Client: Which surface of the target does this nanobody cover? The target is an antibiotic biosynthesis monooxygenase from Pseudomonadota.

Target sequence: MYGVMGKMKAQPGKRADLVAILLDATADMPGCRSYIVAEDLNDADAIWITEVWDDEASHKASLTLPDVKAAITKARPLIAGFESQTITRVLGGTGL

Starting nanobody: QVQLQESGGGLVQPGGSLRLSCAASGRIPDGENMSWFRQAPGKEREFVAVANRLYGLTFYADSVQGRFTVSRDDAKNTVYLQMNSLKPEDTAVYYCAITEVSGGKIDAKYWGQGTQVTVSS

This is the structural model for those sequences.
């Protein structure tokens, strides 16, 4: 399984709006095993996104889905940038 | 080691357009991106653009926003910079780089040799 992990920074005051867009768009994606959006408890502008996919191809294909593309367009002005990004080989876990 | 080769620079009039290419030889580590930087005479090298591979997002320096477009072709291991509405201030050596995000910054690990862009009447 293919994992993507990142810490994203929202523009000041925009974190809740950004979270809402991300959660709405990611509800039904082929090959997605888990998609978790979390607020950072120590930085009011930061969110964490943890993703688990069947494979890298399923993750790349998700970026071309109409609902995902629309969400990226709507979210882009709310995003200040990224703090970190990492890919992983996911070996398993509860809920997968 | 990844090697980067830029091309497409040249002389162009103000208001003109150029398209830069950067081909990578070798594998780019997962989670790293190809980015564009530039250095004007007597100035420090500055960030221009990046296409974030994991999230499908693009980021631009304020000075080029709306005029430049970054894109990539994964099959050719190549990144492009479409530069429109060029100004004399865009005159610089343009560098391709392999970058990662660390501590909220875009850090370059490897650099190409650069391609000269000159905007002059």
């Amino acid at each position: 399984m293919y994992g993507v992990m990142g810490k994203m920074k929202a523009q000041p005051g925009k974190r809740a709006d950004l979270v809402a867009i991300l959660l709405d768009a990611t509800a039904d994606m082929p090959g997605c095993r888990s998609y978790i959006v979390a607020e950072d408890l120590n930085d009011a502008d930061a969110i964490w996104i943890t993703e688990v996919w069947d494979d890298e191809a399923s993750h790349k294909a998700s970026l071309t889905l109409p609902d995902v593309k629309a969400a990226i367009t709507k979210a882009r002005p709310l995003i200040a940038g990224f703090e970190s990004q990492t890919i992983t080989r996911v070996l398993g876990g509860t809920g997968l | 080691q990844v090697q980067l080769q830029e091309s497409g620079g040249g002389l162009v009039q103000p208001g003109g357009s150029l398209r830069l290419s950067c081909a990578a030889s070798g594998r780019i580590p997962d989670g790293e991106n190809m980015s564009w930087f530039r250095q004007a005479p007597g100035k420090e090298r500055e960030f221009v653009a990046v296409a974030n591979r994991l999230y499908g997002l693009t980021f631009y320096a304020d000075s080029v926003q709306g005029r430049f477009t970054v894109s990539r072709d994964d099959a050719k291991n190549t990144v492009y910079l479409q530069m429109n509405s060029l100004k004399p201030e865009d005159t610089a050596v343009y560098y391709c780089a392999i970058t990662e995000v660390s501590g909220g910054k875009i850090d370059a690990k490897y650099w190409g040799q650069g391609t000269q862009v000159t905007v002059s009447s």

Consultant: It covers a patch of strands and neighbouring helices. The target's strand around Phe82, Glu83 and Gln85 meets the binder's CDR2 and CDR3 loops, and CDR2 also reaches the target's helical His59, Ile72 and Arg76. Numbering is sequential along each chain, with no antibody scheme. However plausible they look, all the structures and binding effects here are computed, not measured. Each variant is compared with the parent sequence, meaning the best design up to that point.

Client: What does Tyr55Glu + Leu57Val do?

Consultant: Predicted binding is greatly reduced. In the parent's CDR2, Tyr55 rests against target Phe82 and Gln85, while Leu57 nestles among target Ile72, Arg76, Ile79 and Phe82. The variant has no dependable binding geometry. A charge and a shorter side chain probably suit this largely nonpolar patch poorly.

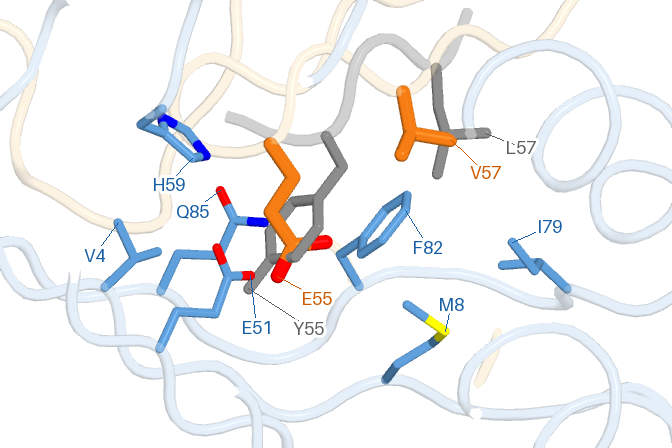
Tyr55Glu + Leu57Val near target Ile79, Phe82 and Gln85, with old side chains gray, new ones orange and target residues blue. Throughout, dashed lines are the polar contacts of just the one model drawn; a bond that most other predictions lack is treated as absent in the text.

Client: And Gly56Pro + Phe59Pro?

Consultant: Predicted affinity falls sharply, and the binder cannot be placed reliably. In the parent's CDR2, Gly56 only grazes target Leu63 and Ile72, but Phe59 lies across target Arg76, Ile79, Gly81 and Phe82. The prolines remove that ring and restrict the backbone, and either change could be responsible.

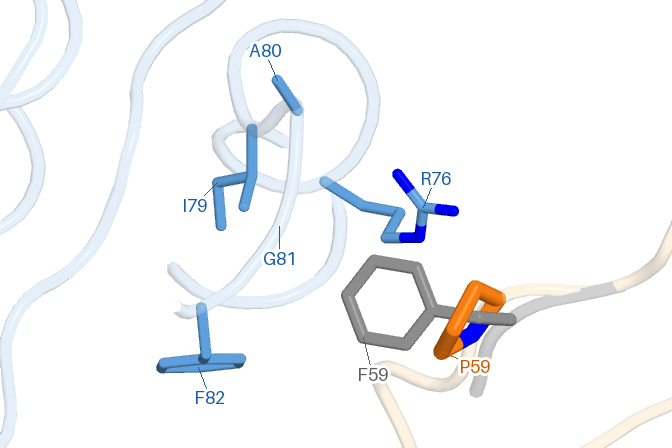
Phe59Pro, laid onto the earlier design's pose, with target Arg76, Ile79, Gly81 and Phe82.

Client: How does Tyr55Asn + Leu57Asn fare?

Consultant: It ranks far lower, again without a trustworthy pose. Both CDR2 side chains flanking target Phe82 become small amides, which are costly to bury without hydrogen-bond partners. With no charge added this time, lost hydrophobic contact seems a likely common cause.

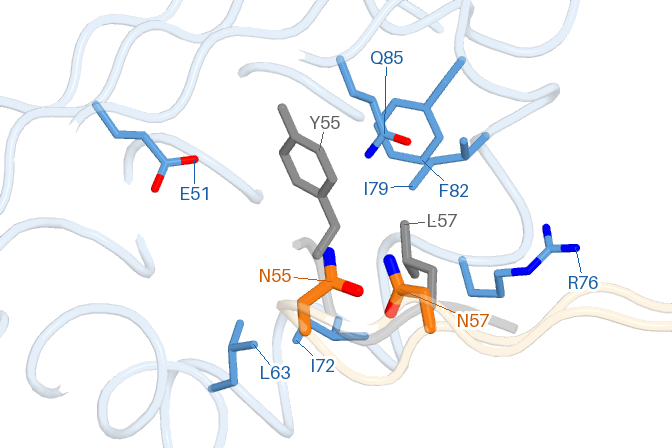
Tyr55Asn + Leu57Asn, laid onto the earlier design's pose, with target Ile72, Ile79, Phe82 and Gln85.

Client: What about Asn52Met + Gly104Ser?

Consultant: The predicted effect is strongly negative. In the parent, CDR2's Asn52 hydrogen-bonds to target Gln85, and CDR3's Gly104 pairs backbone to backbone with target Glu83. Methionine cannot replace the amide's bonding, and serine may restrict the loop, but the variant's pose is too uncertain to tell.

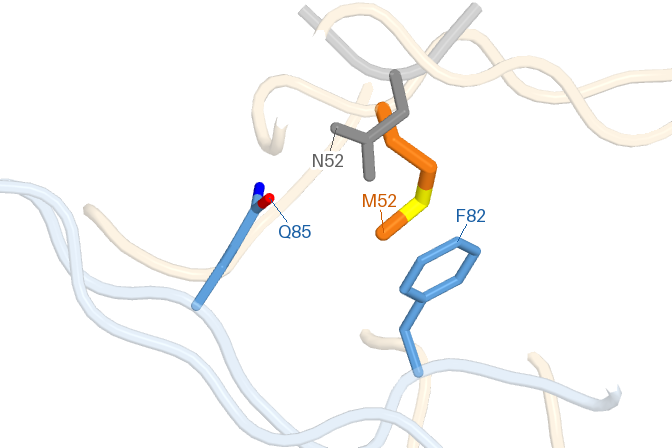
Asn52Met beside target Phe82 and Gln85.

Client: What happens with Asn52Asp + Val101Ile?

Consultant: Predicted binding is essentially unchanged. Asp52 gives up the hydrogen bond to target Gln85, while the larger Ile101 in CDR3 adds Gln85 to its contacts with target Phe82 and Glu83. Binder Tyr55 gains a bond to target Glu51, and binder Leu54 loses its backbone bond to target His59. Gains and losses may cancel.

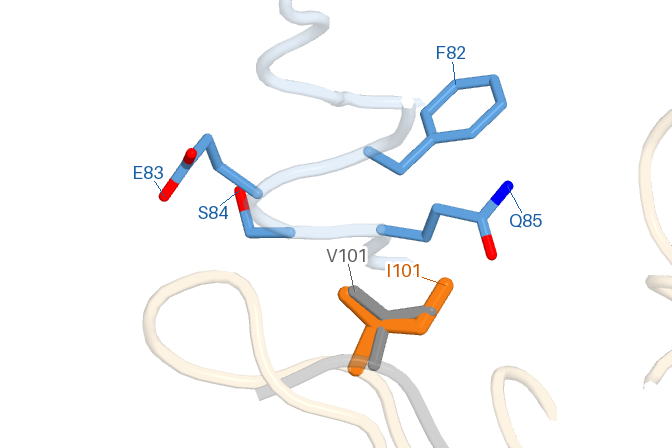
Val101Ile with target Phe82, Glu83, Ser84 and Gln85.

Client: And Tyr55Trp + Phe59Gln?

Consultant: Predicted affinity is lower. Trp55 reaches further, adding target Gly6, Met8 and Ile49 and a hydrogen bond to target Glu51. Gln59, however, only skims target Gly81 and Phe82, and binder Thr58 loses its backbone bond to target Arg76. Losing the phenyl ring plausibly outweighs anything tryptophan offers, though neither substitution appears alone.

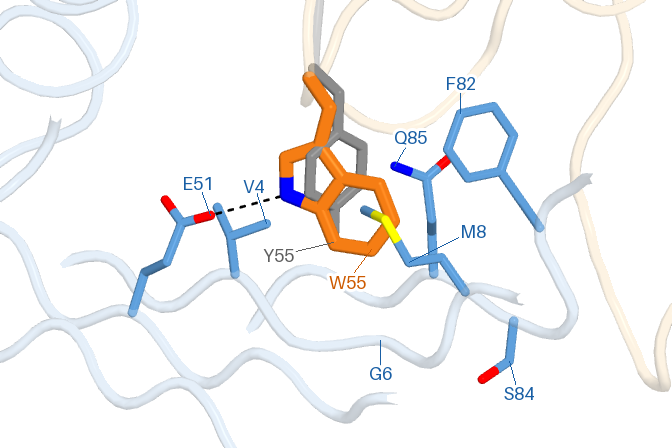
Tyr55Trp among target Gly6, Met8, Glu51, Phe82 and Gln85.

Client: What does Gly103Ser do?

Consultant: It ranks about level with the parent sequence, which stays. This CDR3 position bonds to target Glu83 through the backbone, and serine preserves that, so a small side chain seems tolerated. A new salt bridge between binder Asp30 and target Lys60 brings no clear predicted benefit.

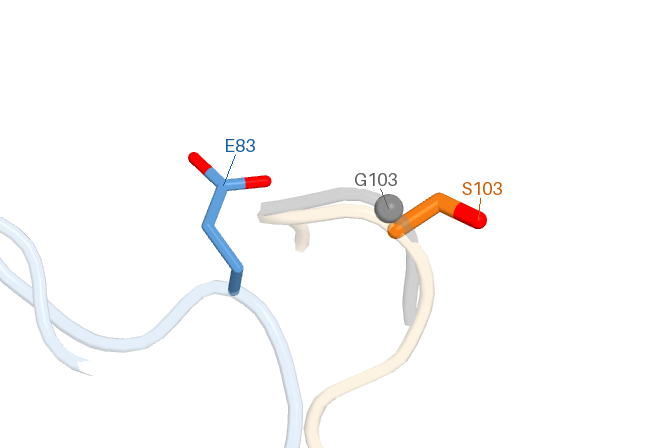
Gly103Ser next to target Glu83.

Client: How about Leu57His + Val101Phe?

Consultant: Predicted binding is much reduced, with no well-defined complex. Histidine puts a polar ring where leucine met target Ile72, Ile79 and Phe82, and phenylalanine adds bulk where valine lay against target Phe82 and Glu83. Either could disturb the fit.

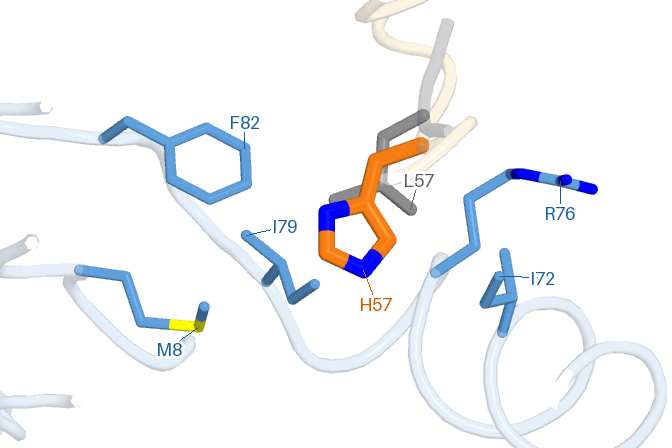
Leu57His with target Ile72, Arg76, Ile79 and Phe82.

Client: And Gly104Arg?

Consultant: Predicted affinity falls. The CDR3 backbone pairing between this position and target Glu83 disappears, and the arginine merely brushes target Ala80, forming no salt bridge with the glutamate. Glycine's flexibility or small size probably helps the loop lie along the target strand.

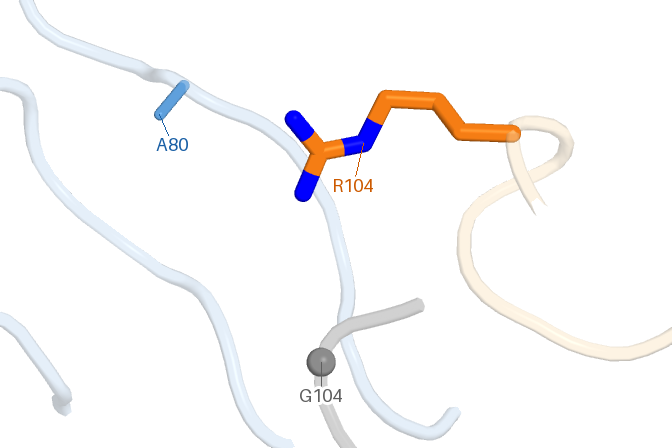
Gly104Arg near target Ala80, with the old binder laid onto the new pose.

Client: What comes of Gly56Ile + Leu57Met?

Consultant: The predicted effect is negative. In CDR2, Ile56 now presses against target Leu63, and Met57 keeps leucine's partners. Yet backbone bonds vanish between binder Leu54 and target His59, and between binder Gly103 and target Glu83. The new side chains may shift the binder enough to spoil them.

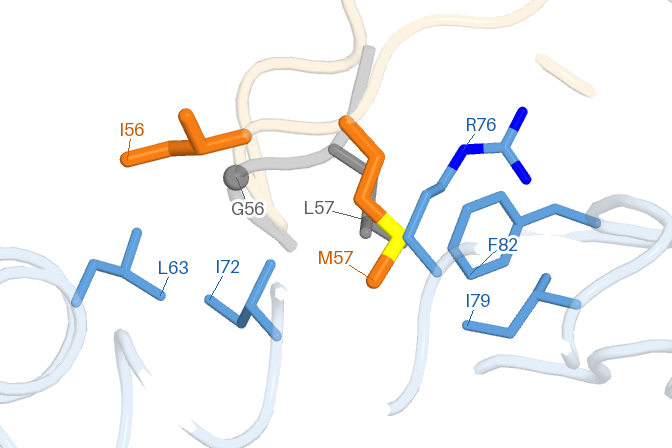
Gly56Ile + Leu57Met with target Leu63, Ile72, Arg76, Ile79 and Phe82.

Client: What about Ile106Tyr?

Consultant: Predicted binding is improved, and this becomes the parent sequence. Ile106 in CDR3 has no lasting target contact, and tyrosine only grazes target Phe82. Elsewhere, binder Tyr55 bonds to target Glu51, binder Phe59 reaches target Ala80, and binder Leu54 trades its bond to target His59 for packing, while some other contacts lapse. The benefit may be indirect, as the contacts don't clearly explain it.

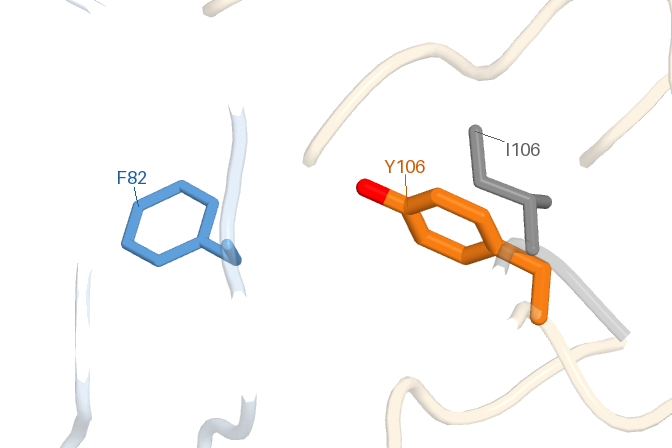
Ile106Tyr beside target Phe82.

Client: How does Leu57Asp + Thr58Gln compare?

Consultant: It ranks lower. In CDR2, leucine's packing against target Arg76 and Phe82 dwindles to glancing contact, and Gln58 lacks threonine's backbone bond to Arg76. Aspartate forms no salt bridge with that arginine, suggesting that this spot favors nonpolar bulk over an opposite charge.

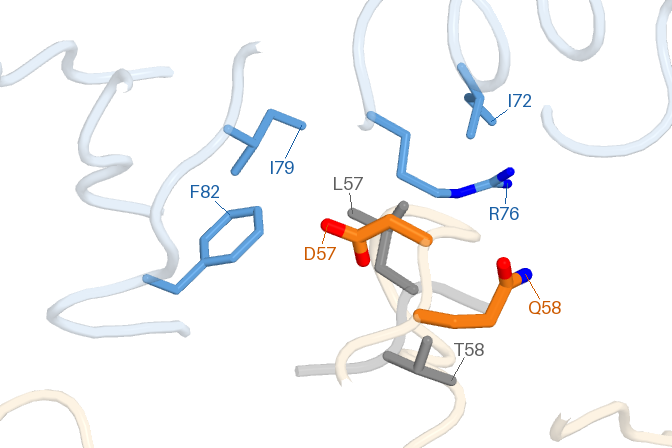
Leu57Asp + Thr58Gln with target Ile72, Arg76, Ile79 and Phe82.

Client: And Asn52Arg?

Consultant: Predicted affinity is lower. Arginine keeps the hydrogen bond to target Gln85 and adds contact with target Phe82. But binder Leu54 loses its packing against target His59, Gln85 and Ile87, and binder Arg53 approaches the similarly charged target Lys60. The long side chain seems to unsettle the rest of CDR2.

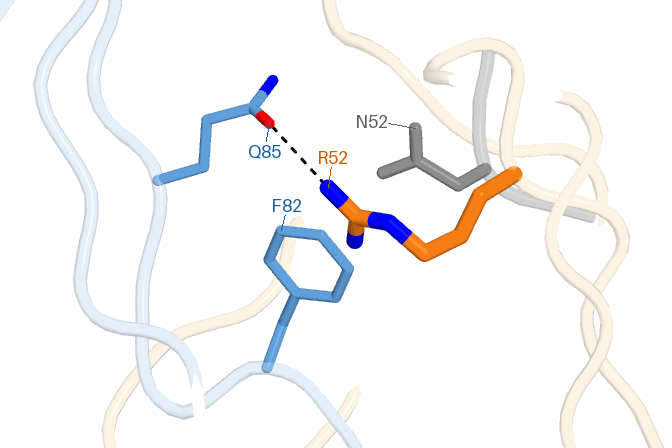
Asn52Arg with target Phe82 and Gln85.

Client: What does Leu54Tyr + Gly56Ala do?

Consultant: Predicted affinity rises sharply, and both substitutions join the parent sequence. Tyr54 keeps leucine's contacts with target His59, Gln85 and Ile87 and regains the backbone bond to His59. Ala56 lightly meets target Leu63 and Ile72. Binder Tyr55 loses target Glu51 but settles against target Val4 and Gln85, and binder Leu57 regains target Ile79. A broader ring and a less flexible backbone may seat CDR2 better, though their shares cannot be separated.

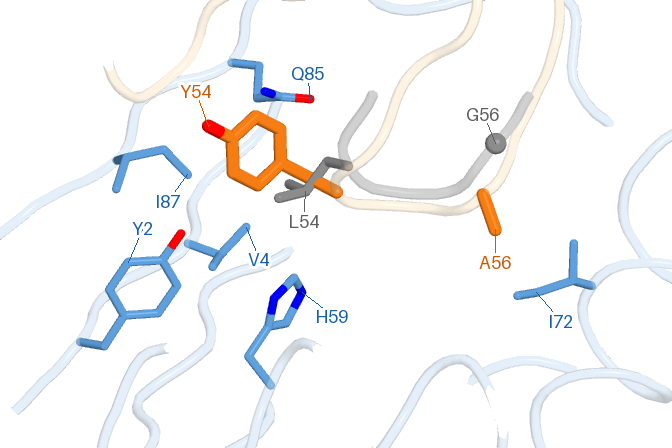
Leu54Tyr + Gly56Ala with target Val4, His59, Ile72, Gln85 and Ile87.

Client: And Asn33Leu + Arg53Lys?

Consultant: The predicted effect is positive, so both are carried forward. Position 33 in CDR1 and position 53 in CDR2 stay peripheral, just skimming target Gln85 and Leu63 respectively. Binder Gly31 gains a backbone bond to Gln85 and binder Ala56 closes on Leu63, although binder Tyr54 leaves Gln85 and binder Gly104 bonds differently to target Glu83. The gain may come from small loop adjustments.

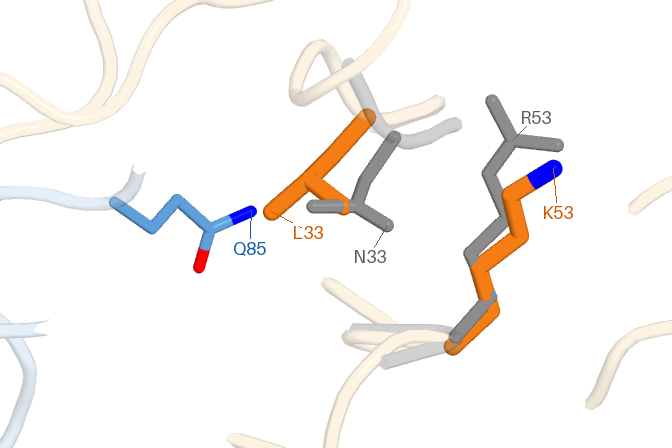
Asn33Leu + Arg53Lys with target Gln85.

Client: What about Leu33Arg + Gly104Lys?

Consultant: Predicted binding is severely reduced, and no reliable pose emerges. Long, positive side chains replace a leucine near target Gln85 and the glycine whose backbone bonds to target Glu83. The earlier Gly104Arg makes Lys104 a suspect, but Arg33 may contribute.

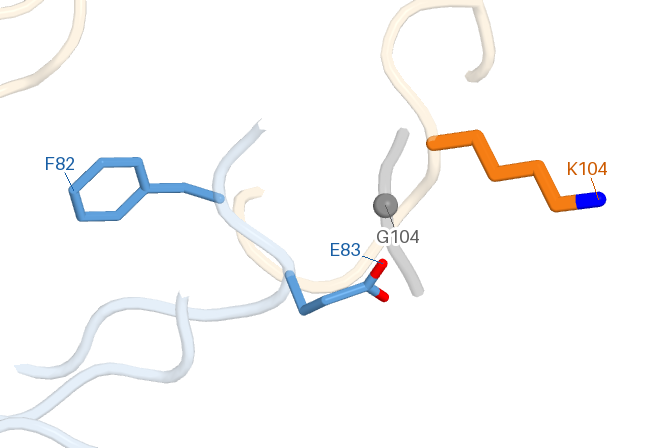
Gly104Lys beside target Phe82 and Glu83.

Client: How does Gly31Lys + Tyr54Met fare?

Consultant: It ranks much lower. Lys31 in CDR1 loses glycine's backbone bond to target Gln85, and binder Asp30 comes near the similarly charged target Glu56. Met54 keeps the bond to target His59 and lies against target Val4, His59 and Ile87. The disturbed CDR1, the missing ring or both could explain the drop.

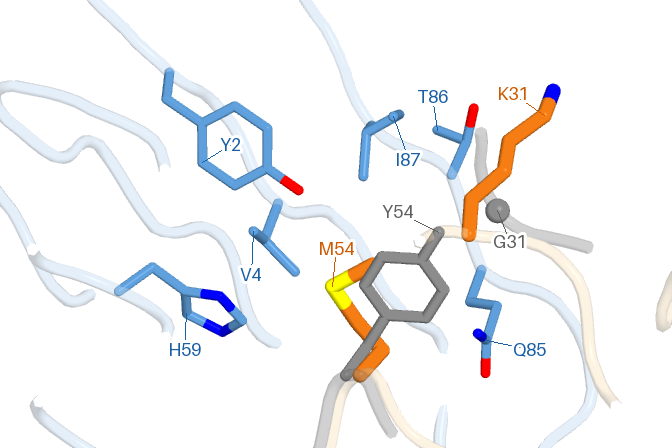
Gly31Lys + Tyr54Met with target Val4, His59, Gln85, Thr86 and Ile87.

Client: And Phe59Ile?

Consultant: Predicted affinity falls steeply. Isoleucine retains only target Phe82, losing target Arg76, Ile79 and Gly81, and binder Thr58 loses its backbone bond to Arg76. This lone substitution suggests that hydrophobicity is not enough here, and that the ring's flat shape and reach matter.

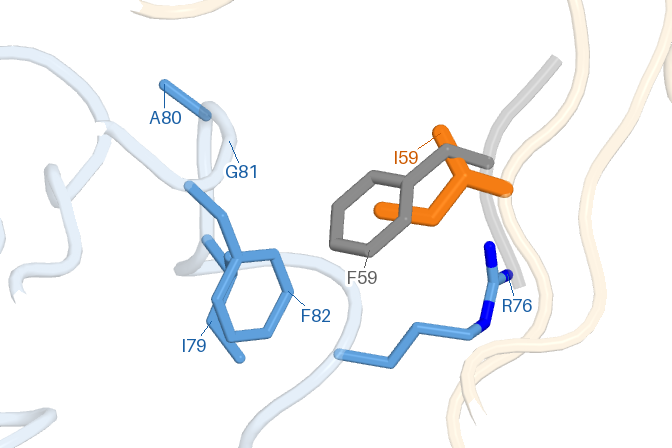
Phe59Ile with target Arg76, Ile79, Gly81 and Phe82.

Client: What happens with Lys53Arg + Tyr54Gly?

Consultant: The predicted effect is strongly negative. Gly54 keeps the backbone bond to target His59 but has no side chain to cover target Ile87. Binder Asp30 and Ala56 lose their packing against target Ile87 and Leu63, while Arg53 and Asp30 approach like charges on target Lys60 and Glu56. Lost packing and repulsion probably combine.

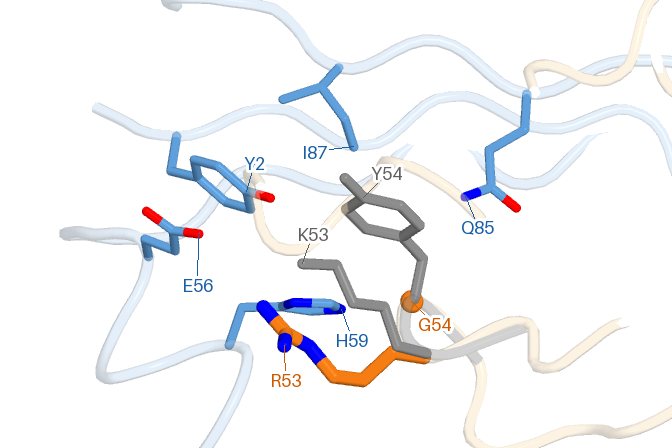
Lys53Arg + Tyr54Gly with target Glu56, His59, Gln85 and Ile87.

Client: Which design is best overall?

Consultant: The one carrying Asn33Leu + Arg53Lys + Leu54Tyr + Gly56Ala + Ile106Tyr. Its predicted affinity is far higher than the starting nanobody's, and its interface is modelled with confidence.

Final sequence: QVQLQESGGGLVQPGGSLRLSCAASGRIPDGELMSWFRQAPGKEREFVAVANKYYALTFYADSVQGRFTVSRDDAKNTVYLQMNSLKPEDTAVYYCAITEVSGGKYDAKYWGQGTQVTVSS

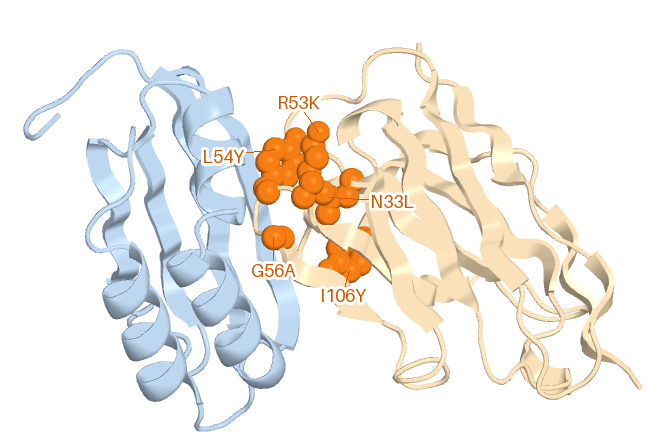
The whole final complex, with the target pale blue, the binder pale orange and the side chains that differ from the start as orange spheres.

Client: So what does this target want from a binder?

Consultant: The predictions favor a nonpolar CDR2 face around target Phe82. That means phenylalanine at binder position 59, spanning target Arg76 to Phe82, leucine at 57, and a ring at 55 over target Val4 and Gln85. They also favor tyrosine at 54 by target Ile87, paired with a small alanine at 56 by target Leu63. Apart from position 59, this evidence comes from paired substitutions. Tyr106 and the Leu33 and Lys53 pair seem to help indirectly.

Hydrogen bonds surround that core. The predictions favor a compact polar residue at binder position 52 and glycine at 31, both by target Gln85, and glycine at 104 with glycine or serine at 103, along target Glu83. Binder Val101 adds packing on the same strand, Thr58's backbone holds target Arg76, and framework Asp74, never varied, forms a salt bridge with target Lys60.

They disfavor losing the ring at 59, polar residues at 57, prolines in CDR2, long charged side chains at 52 or 104, and probably like charges near target Glu56 and Lys60.